The binder covers a surface of its target, a PepSY domain-containing protein from Bradyrhizobium, where β-strands meet helices. Exposed strand backbone runs beside a hydrophobic patch, with arginines and aspartates around the rim.

Target sequence: MRVTAVAMLISTAASAATVAREDDRERRDAVRRAVEAGDVLPLSQILPRLRGRVAGDVTGIDVERQRGRWRYEFRVIGRDGRVREVYVDARSGEIERIEEK

The starting design is a helical minibinder of 80 residues: SVEERIARVLEILKKEGSPDAKAMEEILAGFLRRKEDILEESDSPEAAEERFREVFENNLRFIAGYLPNGEAVEEILRAQ

The predicted pose of the binder on its target:
Amino acid sequence: MRVTAVAMLISTAASAATVAREDDRERRDAVRRAVEAGDVLPLSQILPRLRGRVAGDVTGIDVERQRGRWRYEFRVIGRDGRVREVYVDARSGEIERIEEK
Amino acid sequence: SVEERIARVLEILKKEGSPDAKAMEEILAGFLRRKEDILEESDSPEAAEERFREVFENNLRFIAGYLPNGEAVEEILRAQ
């Protein structure tokens, strides 16, 4: 129930699109704030560590908060075509898991 | 097009010059290389374009966090 009373007078499709954009912005802002607070290491510090352990091109990135912890999730595809998903503790920068696909 | 959006993000990041911007440039270069594989894997150019768009858009929200201001974010999110 995050739709305003004004949105009820307008097409619900338009109101839903506005709410969805706000949720995306809030997620981006939360990640940025976590980096500024030191709860998430910036990408510039994480990426060299990832590349030291896993060769290839990053084709997917996400960062999620789970059980009070921030975790980077990378999808990496190597020159041999092998796909790996790499899980990194965002606060420490330690690679927790490498999963072959 | 997705490639035009990636080119615009790269242009903005090059002006920033920060270590984080350079890290994101490396990742975006990987996305462009991935398109070549998608073209080989797909039954048609249309299927390839749809899959490449999905790769970019699934990551776009994260990529947007590296843009310098809200005007840049809105430009990339609403680009044609």

All structures and outcomes here come from computation, and none from measurement. Each candidate adds one mutation to the incumbent, the best design so far, and the mutation is carried forward only if predicted binding improves.

## Candidate 1: R33K

R33K, in the binder's helix 2, is predicted to diminish binding. The arginine both lies against the target's D57 and forms a salt bridge with it. Lysine keeps the salt bridge but loses the packing, and new contacts elsewhere do not compensate. The broad, flat guanidinium group may suit this spot better than lysine's small amine. The starting design remains the incumbent.

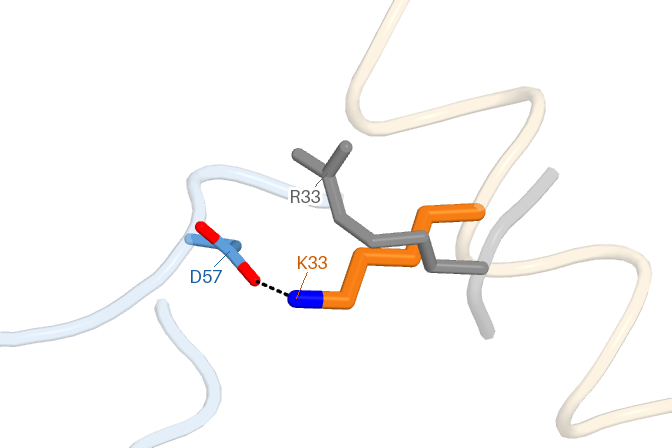
R33K beside the target's D57, with the old side chain in gray, the new one in orange and the target residue in blue. These views use one predicted model apiece and draw its polar contacts as dashes; the description keeps to bonds found in a majority of the models.

## Candidate 2: Y66F

With Y66F in helix 3, computed binding is about the same. The tyrosine rests on the target's L43, and phenylalanine keeps that contact while also reaching the target's Y72. In this design, an aromatic ring appears to serve equally well with or without a hydroxyl. Tyrosine stays.

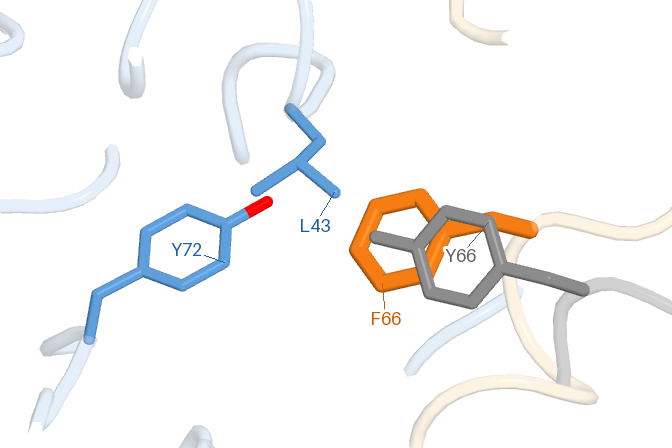
Y66F with the target's L43 and Y72.

## Candidate 3: R34D

The predicted effect of R34D, in helix 2, is large and positive. Arginine lies against the target's T59, whereas aspartate touches both T59 and D57, despite sharing the latter's negative charge. Farther along the helix, the binder's D37 now meets the target's I77, and its E41 forms a salt bridge with the target's R75. The binder's I27 trades contact with the target's L43 for G60.

Local charge does not explain the gain. Possibly the shorter side chain lets helix 2 settle along more of the strand surface. This candidate becomes the incumbent.

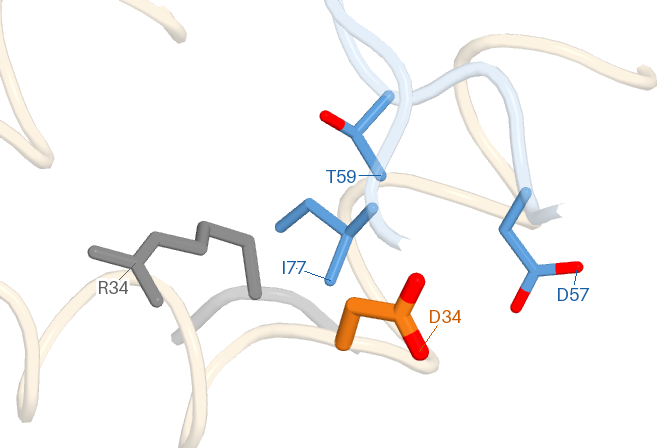
R34D with the target's D57, T59 and I77.

## Candidate 4: G30V

G30V, in helix 2, leaves computed binding essentially level. Glycine only grazes the target's V58 and T59, while valine makes fuller contact with D57 and T59. However, the binder's R33 and D34 lose their respective salt bridge and packing with the target's D57, and its I27 leaves the target's G60. The gains and losses may cancel, and the mutation is not kept.

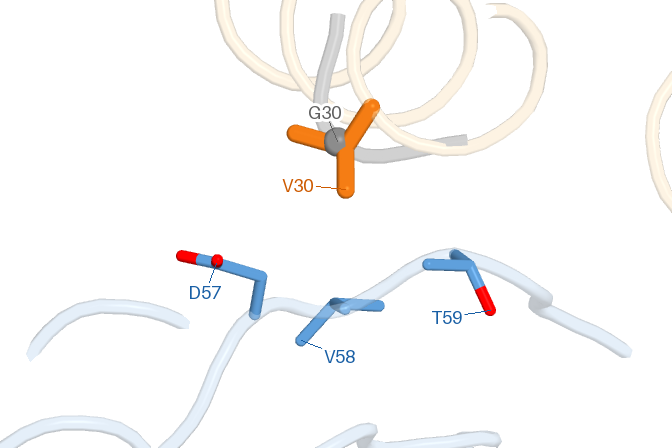
G30V against the target's D57, V58 and T59.

## Candidate 5: E74R

Reversing a charge in helix 4 with E74R has a neutral predicted effect. Glutamate lies along the target's R28 and forms a salt bridge with it, whereas arginine pairs with the neighboring D29. This target helix offers a partner for either charge, though neither pairing need contribute much. The incumbent is unchanged.

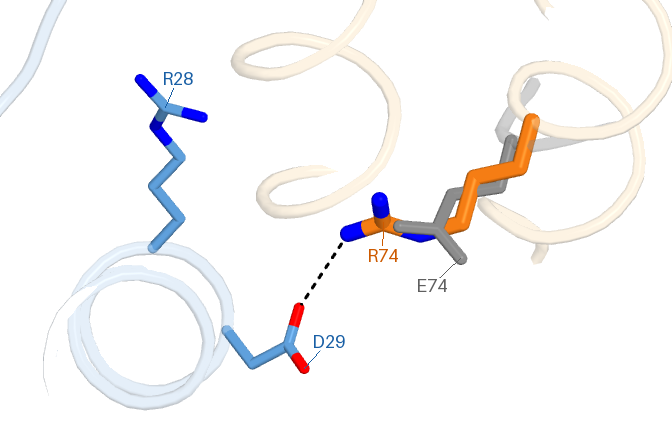
E74R near the target's R28 and D29.

## Candidate 6: F31Q

Computed binding goes down with F31Q in helix 2. The phenylalanine sits against the target's T59, which glutamine hardly reaches, and the binder's E41 also loses its packing with the target's V83. A flexible polar side chain probably supports the helix on the strand less well than a rigid hydrophobic ring. Phenylalanine is retained.

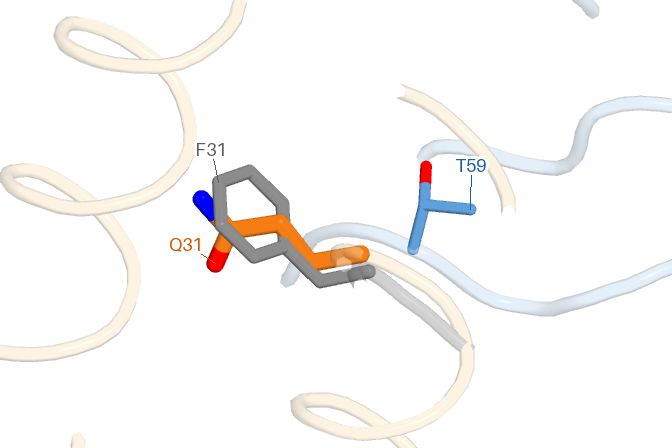
F31Q beside the target's T59.

## Candidate 7: R61D

R61D, in helix 3, makes no appreciable difference to predicted binding. In the incumbent, this arginine has no consistent partner on the target, and aspartate only brushes the target's R28. An acid near an arginine could be favorable in principle, but no salt bridge appears. The mutation is dropped.

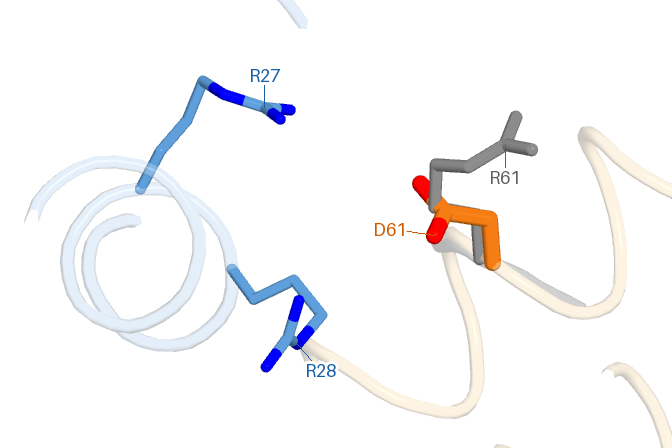
R61D with the target's R27 and R28.

## Candidate 8: E74N

Computed binding holds steady with E74N in helix 4. The neutral, shorter asparagine gives up glutamate's packing and salt bridge with the target's R28 and finds no lasting replacement. Together with E74R, this suggests that an ion pair here adds little, as is common where water competes for exposed charges. Glutamate stays.

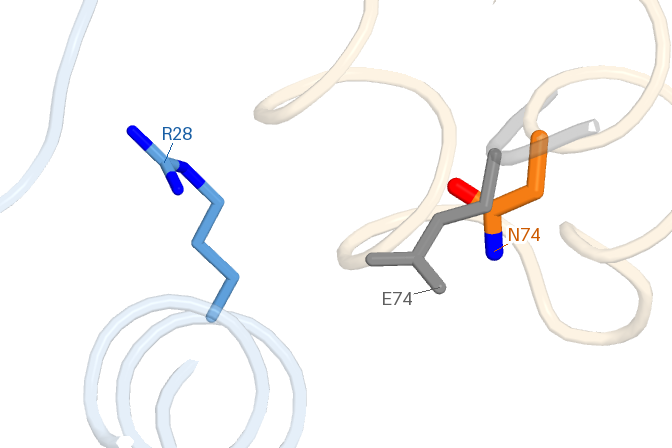
E74N near the target's R28.

## Candidate 9: G30N

G30N, in helix 2, is predicted to boost binding. Where glycine scarcely met the target, asparagine fits against D57, V58 and T59 and makes a hydrogen bond to the backbone of V58. The binder's F31 loses its packing against the target's T59 in the process.

Valine added bulk here without a predicted benefit, so the likely advantage is the amide, which can satisfy an exposed backbone group on the strand. The new incumbent carries both R34D and G30N.

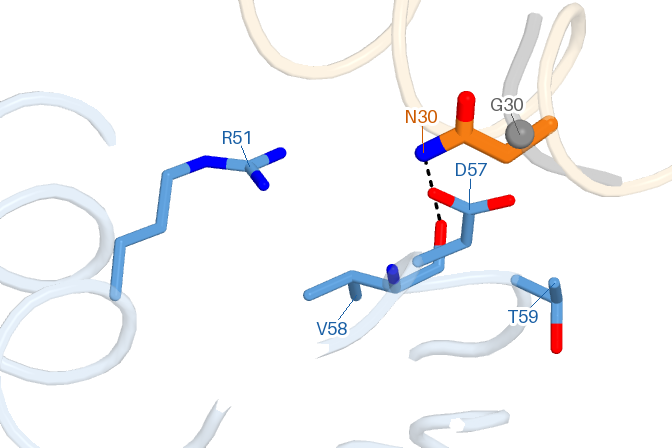
G30N with the target's R51, D57, V58 and T59.

## Candidate 10: E71G

The predicted effect of E71G, in helix 4, is negligible. Glutamate makes only glancing contact with the target's R25 and R28, and glycine makes none that persists. Although the charges are complementary, there seems to be little interaction to lose. The mutation is not carried forward.

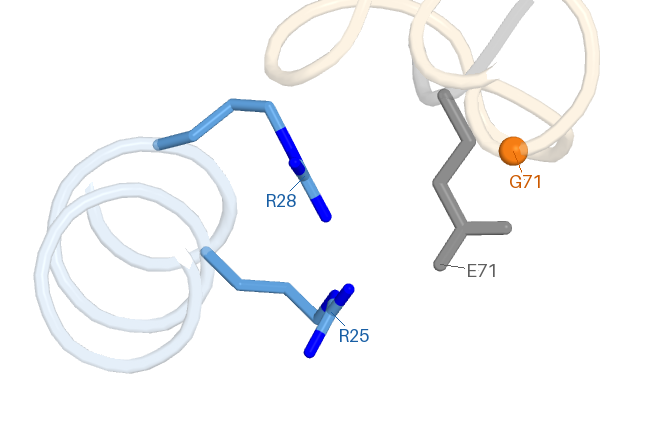
E71G near the target's R25 and R28.

## Candidate 11: P19A

P19A, at the start of helix 2, leaves predicted binding where it was. Proline and alanine both just skim the target's S44, so the rigid proline ring does not appear necessary for this part of the interface. The incumbent stands.

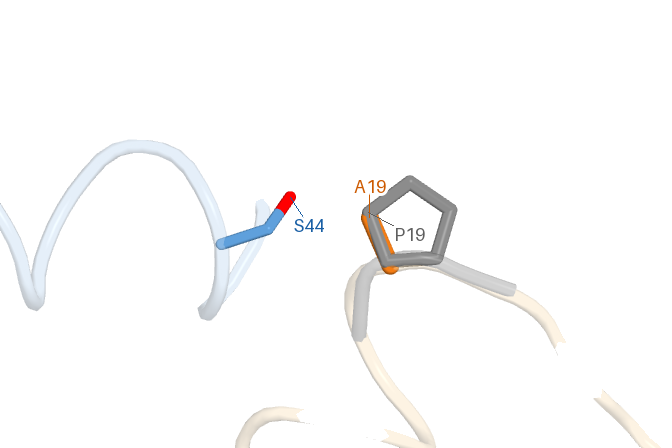
P19A beside the target's S44.

## Candidate 12: E41R

With E41R, toward the far end of helix 2, computed binding hardly moves. Glutamate forms a salt bridge with the target's R75 and touches V83, while arginine rests on G81 instead. The binder's D34 also loses its packing with the target's D57. The salt bridge that arrived with R34D thus looks replaceable, and is unlikely to explain that gain alone. E41 is retained.

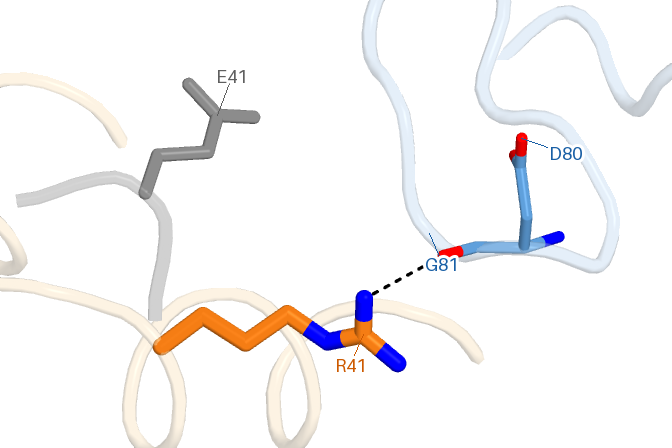
E41R with the target's D80 and G81, the old binder overlaid on the new pose.

## Candidate 13: F62L

F62L, in helix 3, has a negative predicted effect. Phenylalanine spans a hydrophobic patch made of the target's L43, I61, V63 and Y72. Leucine keeps I61 and V63 but misses L43 and Y72. Among other shifts, the binder's I27 and P68 lose contact with the target's G60 and R32, respectively. Hydrophobicity alone seems insufficient without the reach of the ring, and phenylalanine stays.

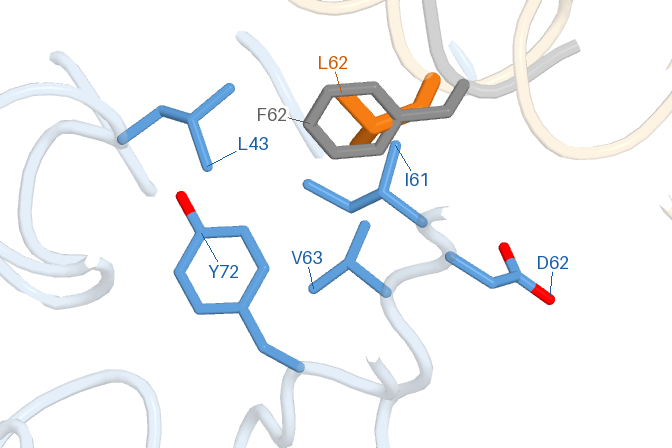
F62L among the target's L43, I61, D62, V63 and Y72.

## Candidate 14: D20S

Computed binding goes down sharply with D20S, near the start of helix 2. Aspartate hydrogen-bonds to both the backbone and the side chain of the target's S44. The serine variant cannot be placed on the target with confidence, so its contacts are unknown. A plausible reading is that the carboxylate anchors this end of the helix in a way that a short, neutral hydroxyl cannot. The incumbent keeps D20.

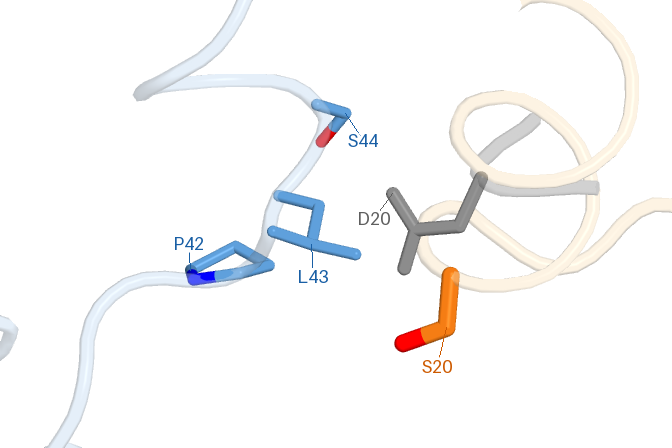
D20S with the target's P42, L43 and S44.

## Candidate 15: G70D

G70D, in helix 4, is predicted to diminish binding greatly. Neither residue makes a stable contact with the target. Nearby, however, the binder's Y66 loses its packing against the target's V35 and L43 and its hydrogen bond to the L43 backbone, and the binder's R61 comes close to the like-charged R27 of the target.

The harm appears indirect. Glycine fits tight spaces and unusual backbone angles, so replacing it may disturb the segment that positions Y66. The mutation is discarded.

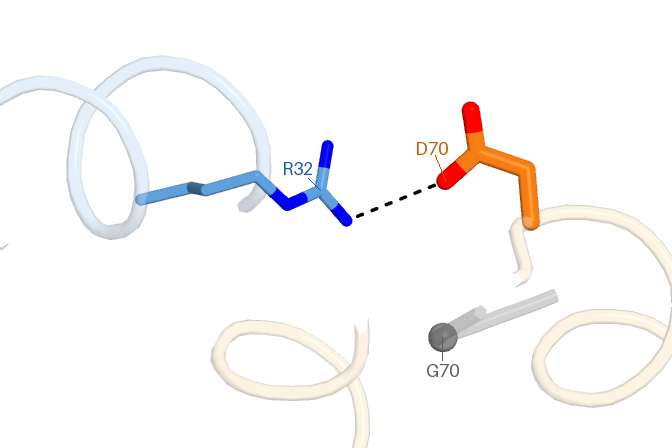
G70D near the target's R32, the old binder overlaid on the new pose.

## Candidate 16: R51K

Predicted binding is much the same after R51K in the binder's helix 3. Both arginine and lysine put a positive charge close to the target's R75, so any repulsion presumably remains. The swap says little about whether that charge is costly, and it is not kept.

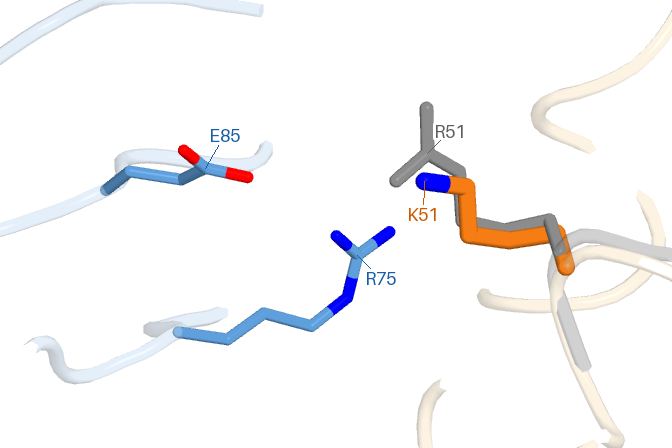
The binder's R51K with the target's R75 and E85.

## Candidate 17: I27W

For I27W, in helix 2, the predicted effect is strongly negative. Tryptophan covers the same target stretch as isoleucine, V58 through I61, but its neighbors change. The binder's N30 loses its packing and backbone hydrogen bond with the target's V58, and its A23 comes off the target's L43. New contacts from the binder's D20, M24 and F31 do not make up for this. The bulky indole probably shifts the helix out of its close fit. Isoleucine stays.

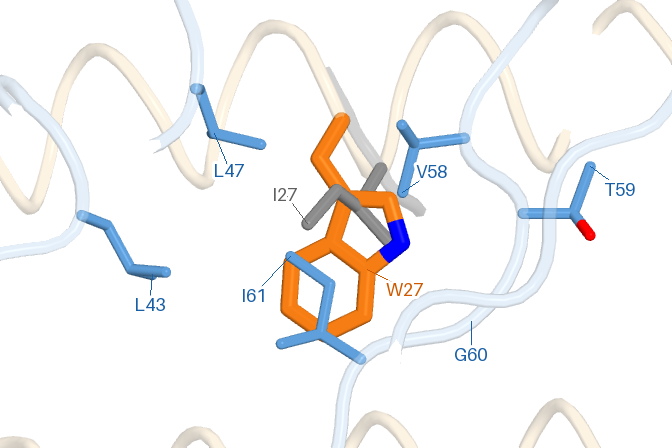
I27W with the target's L43, L47 and V58 through I61.

## Candidate 18: P19S

P19S, at the start of helix 2, produces no real change in computed binding. Serine, like proline and alanine, makes only marginal contact with the target's S44, and its hydroxyl gains no hydrogen bond there. The position seems tolerant of small residues, and the incumbent is unchanged.

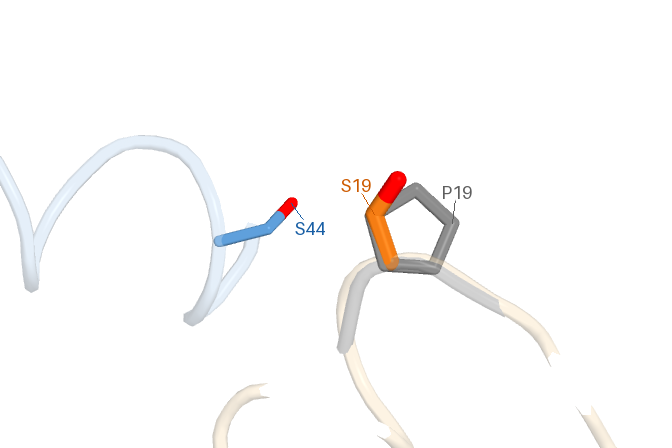
P19S beside the target's S44.

## Candidate 19: F62I

With F62I in helix 3, computed binding goes down. Isoleucine touches the target's I61, D62 and V63 but loses the ring's contacts with L43 and Y72. The binder's Y66 also leaves the target's L43 and hydrogen-bonds to Y72 instead. Leucine and isoleucine miss the same target residues, which strengthens the inference that this patch needs the span of an aromatic ring. F62 is retained.

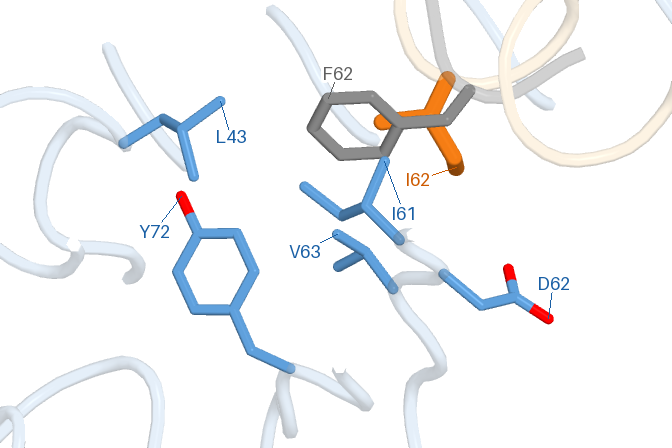
F62I among the target's L43, I61, D62, V63 and Y72.

## The resulting design

The best design overall is candidate 9, the starting sequence with R34D and G30N. Its predicted binding is far better than that of the start, and its interface is modelled with confidence.

Final sequence: SVEERIARVLEILKKEGSPDAKAMEEILANFLRDKEDILEESDSPEAAEERFREVFENNLRFIAGYLPNGEAVEEILRAQ

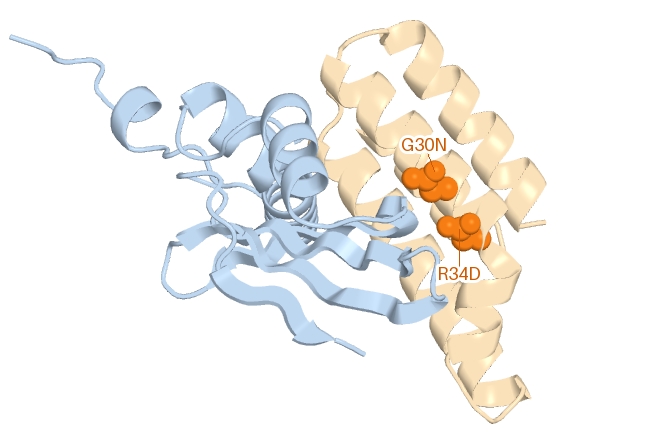
The whole final complex, with the target in pale blue, the binder in pale orange and the side chains changed by G30N and R34D as orange spheres.

## What this target wants

The predictions favor a binder whose helix 2 lies closely along the target strand from D57 to I61. On the binder, that means a medium-sized hydrophobic residue such as isoleucine at 27, an asparagine at 30 that can hydrogen-bond to the strand backbone, and aspartate rather than arginine at 34. Phenylalanine is preferred to glutamine at 31 and arginine to lysine at 33, though both comparisons come from earlier incumbents.

The predictions also favor aspartate at binder position 20, to hold the target's S44, and phenylalanine at 62, to span the target's L43, I61, V63 and Y72. Beside it, either tyrosine or phenylalanine at 66 can cover the target's L43. The binder's N59 hydrogen-bonds to the strand backbone as well, but no candidate tests its importance.

The changes to avoid, going by computed binding, are tryptophan's bulk at 27, a smaller aliphatic residue at 62, loss of the carboxylate at 20, and aspartate in place of glycine at 70, even though that position has no stable target contact. Binder positions 19, 41, 51, 61, 71 and 74 tolerate the substitutions tried, including several charge reversals. On this surface, close fit and well-placed hydrogen bonds appear to matter more to predicted binding than charge pairing at the rim.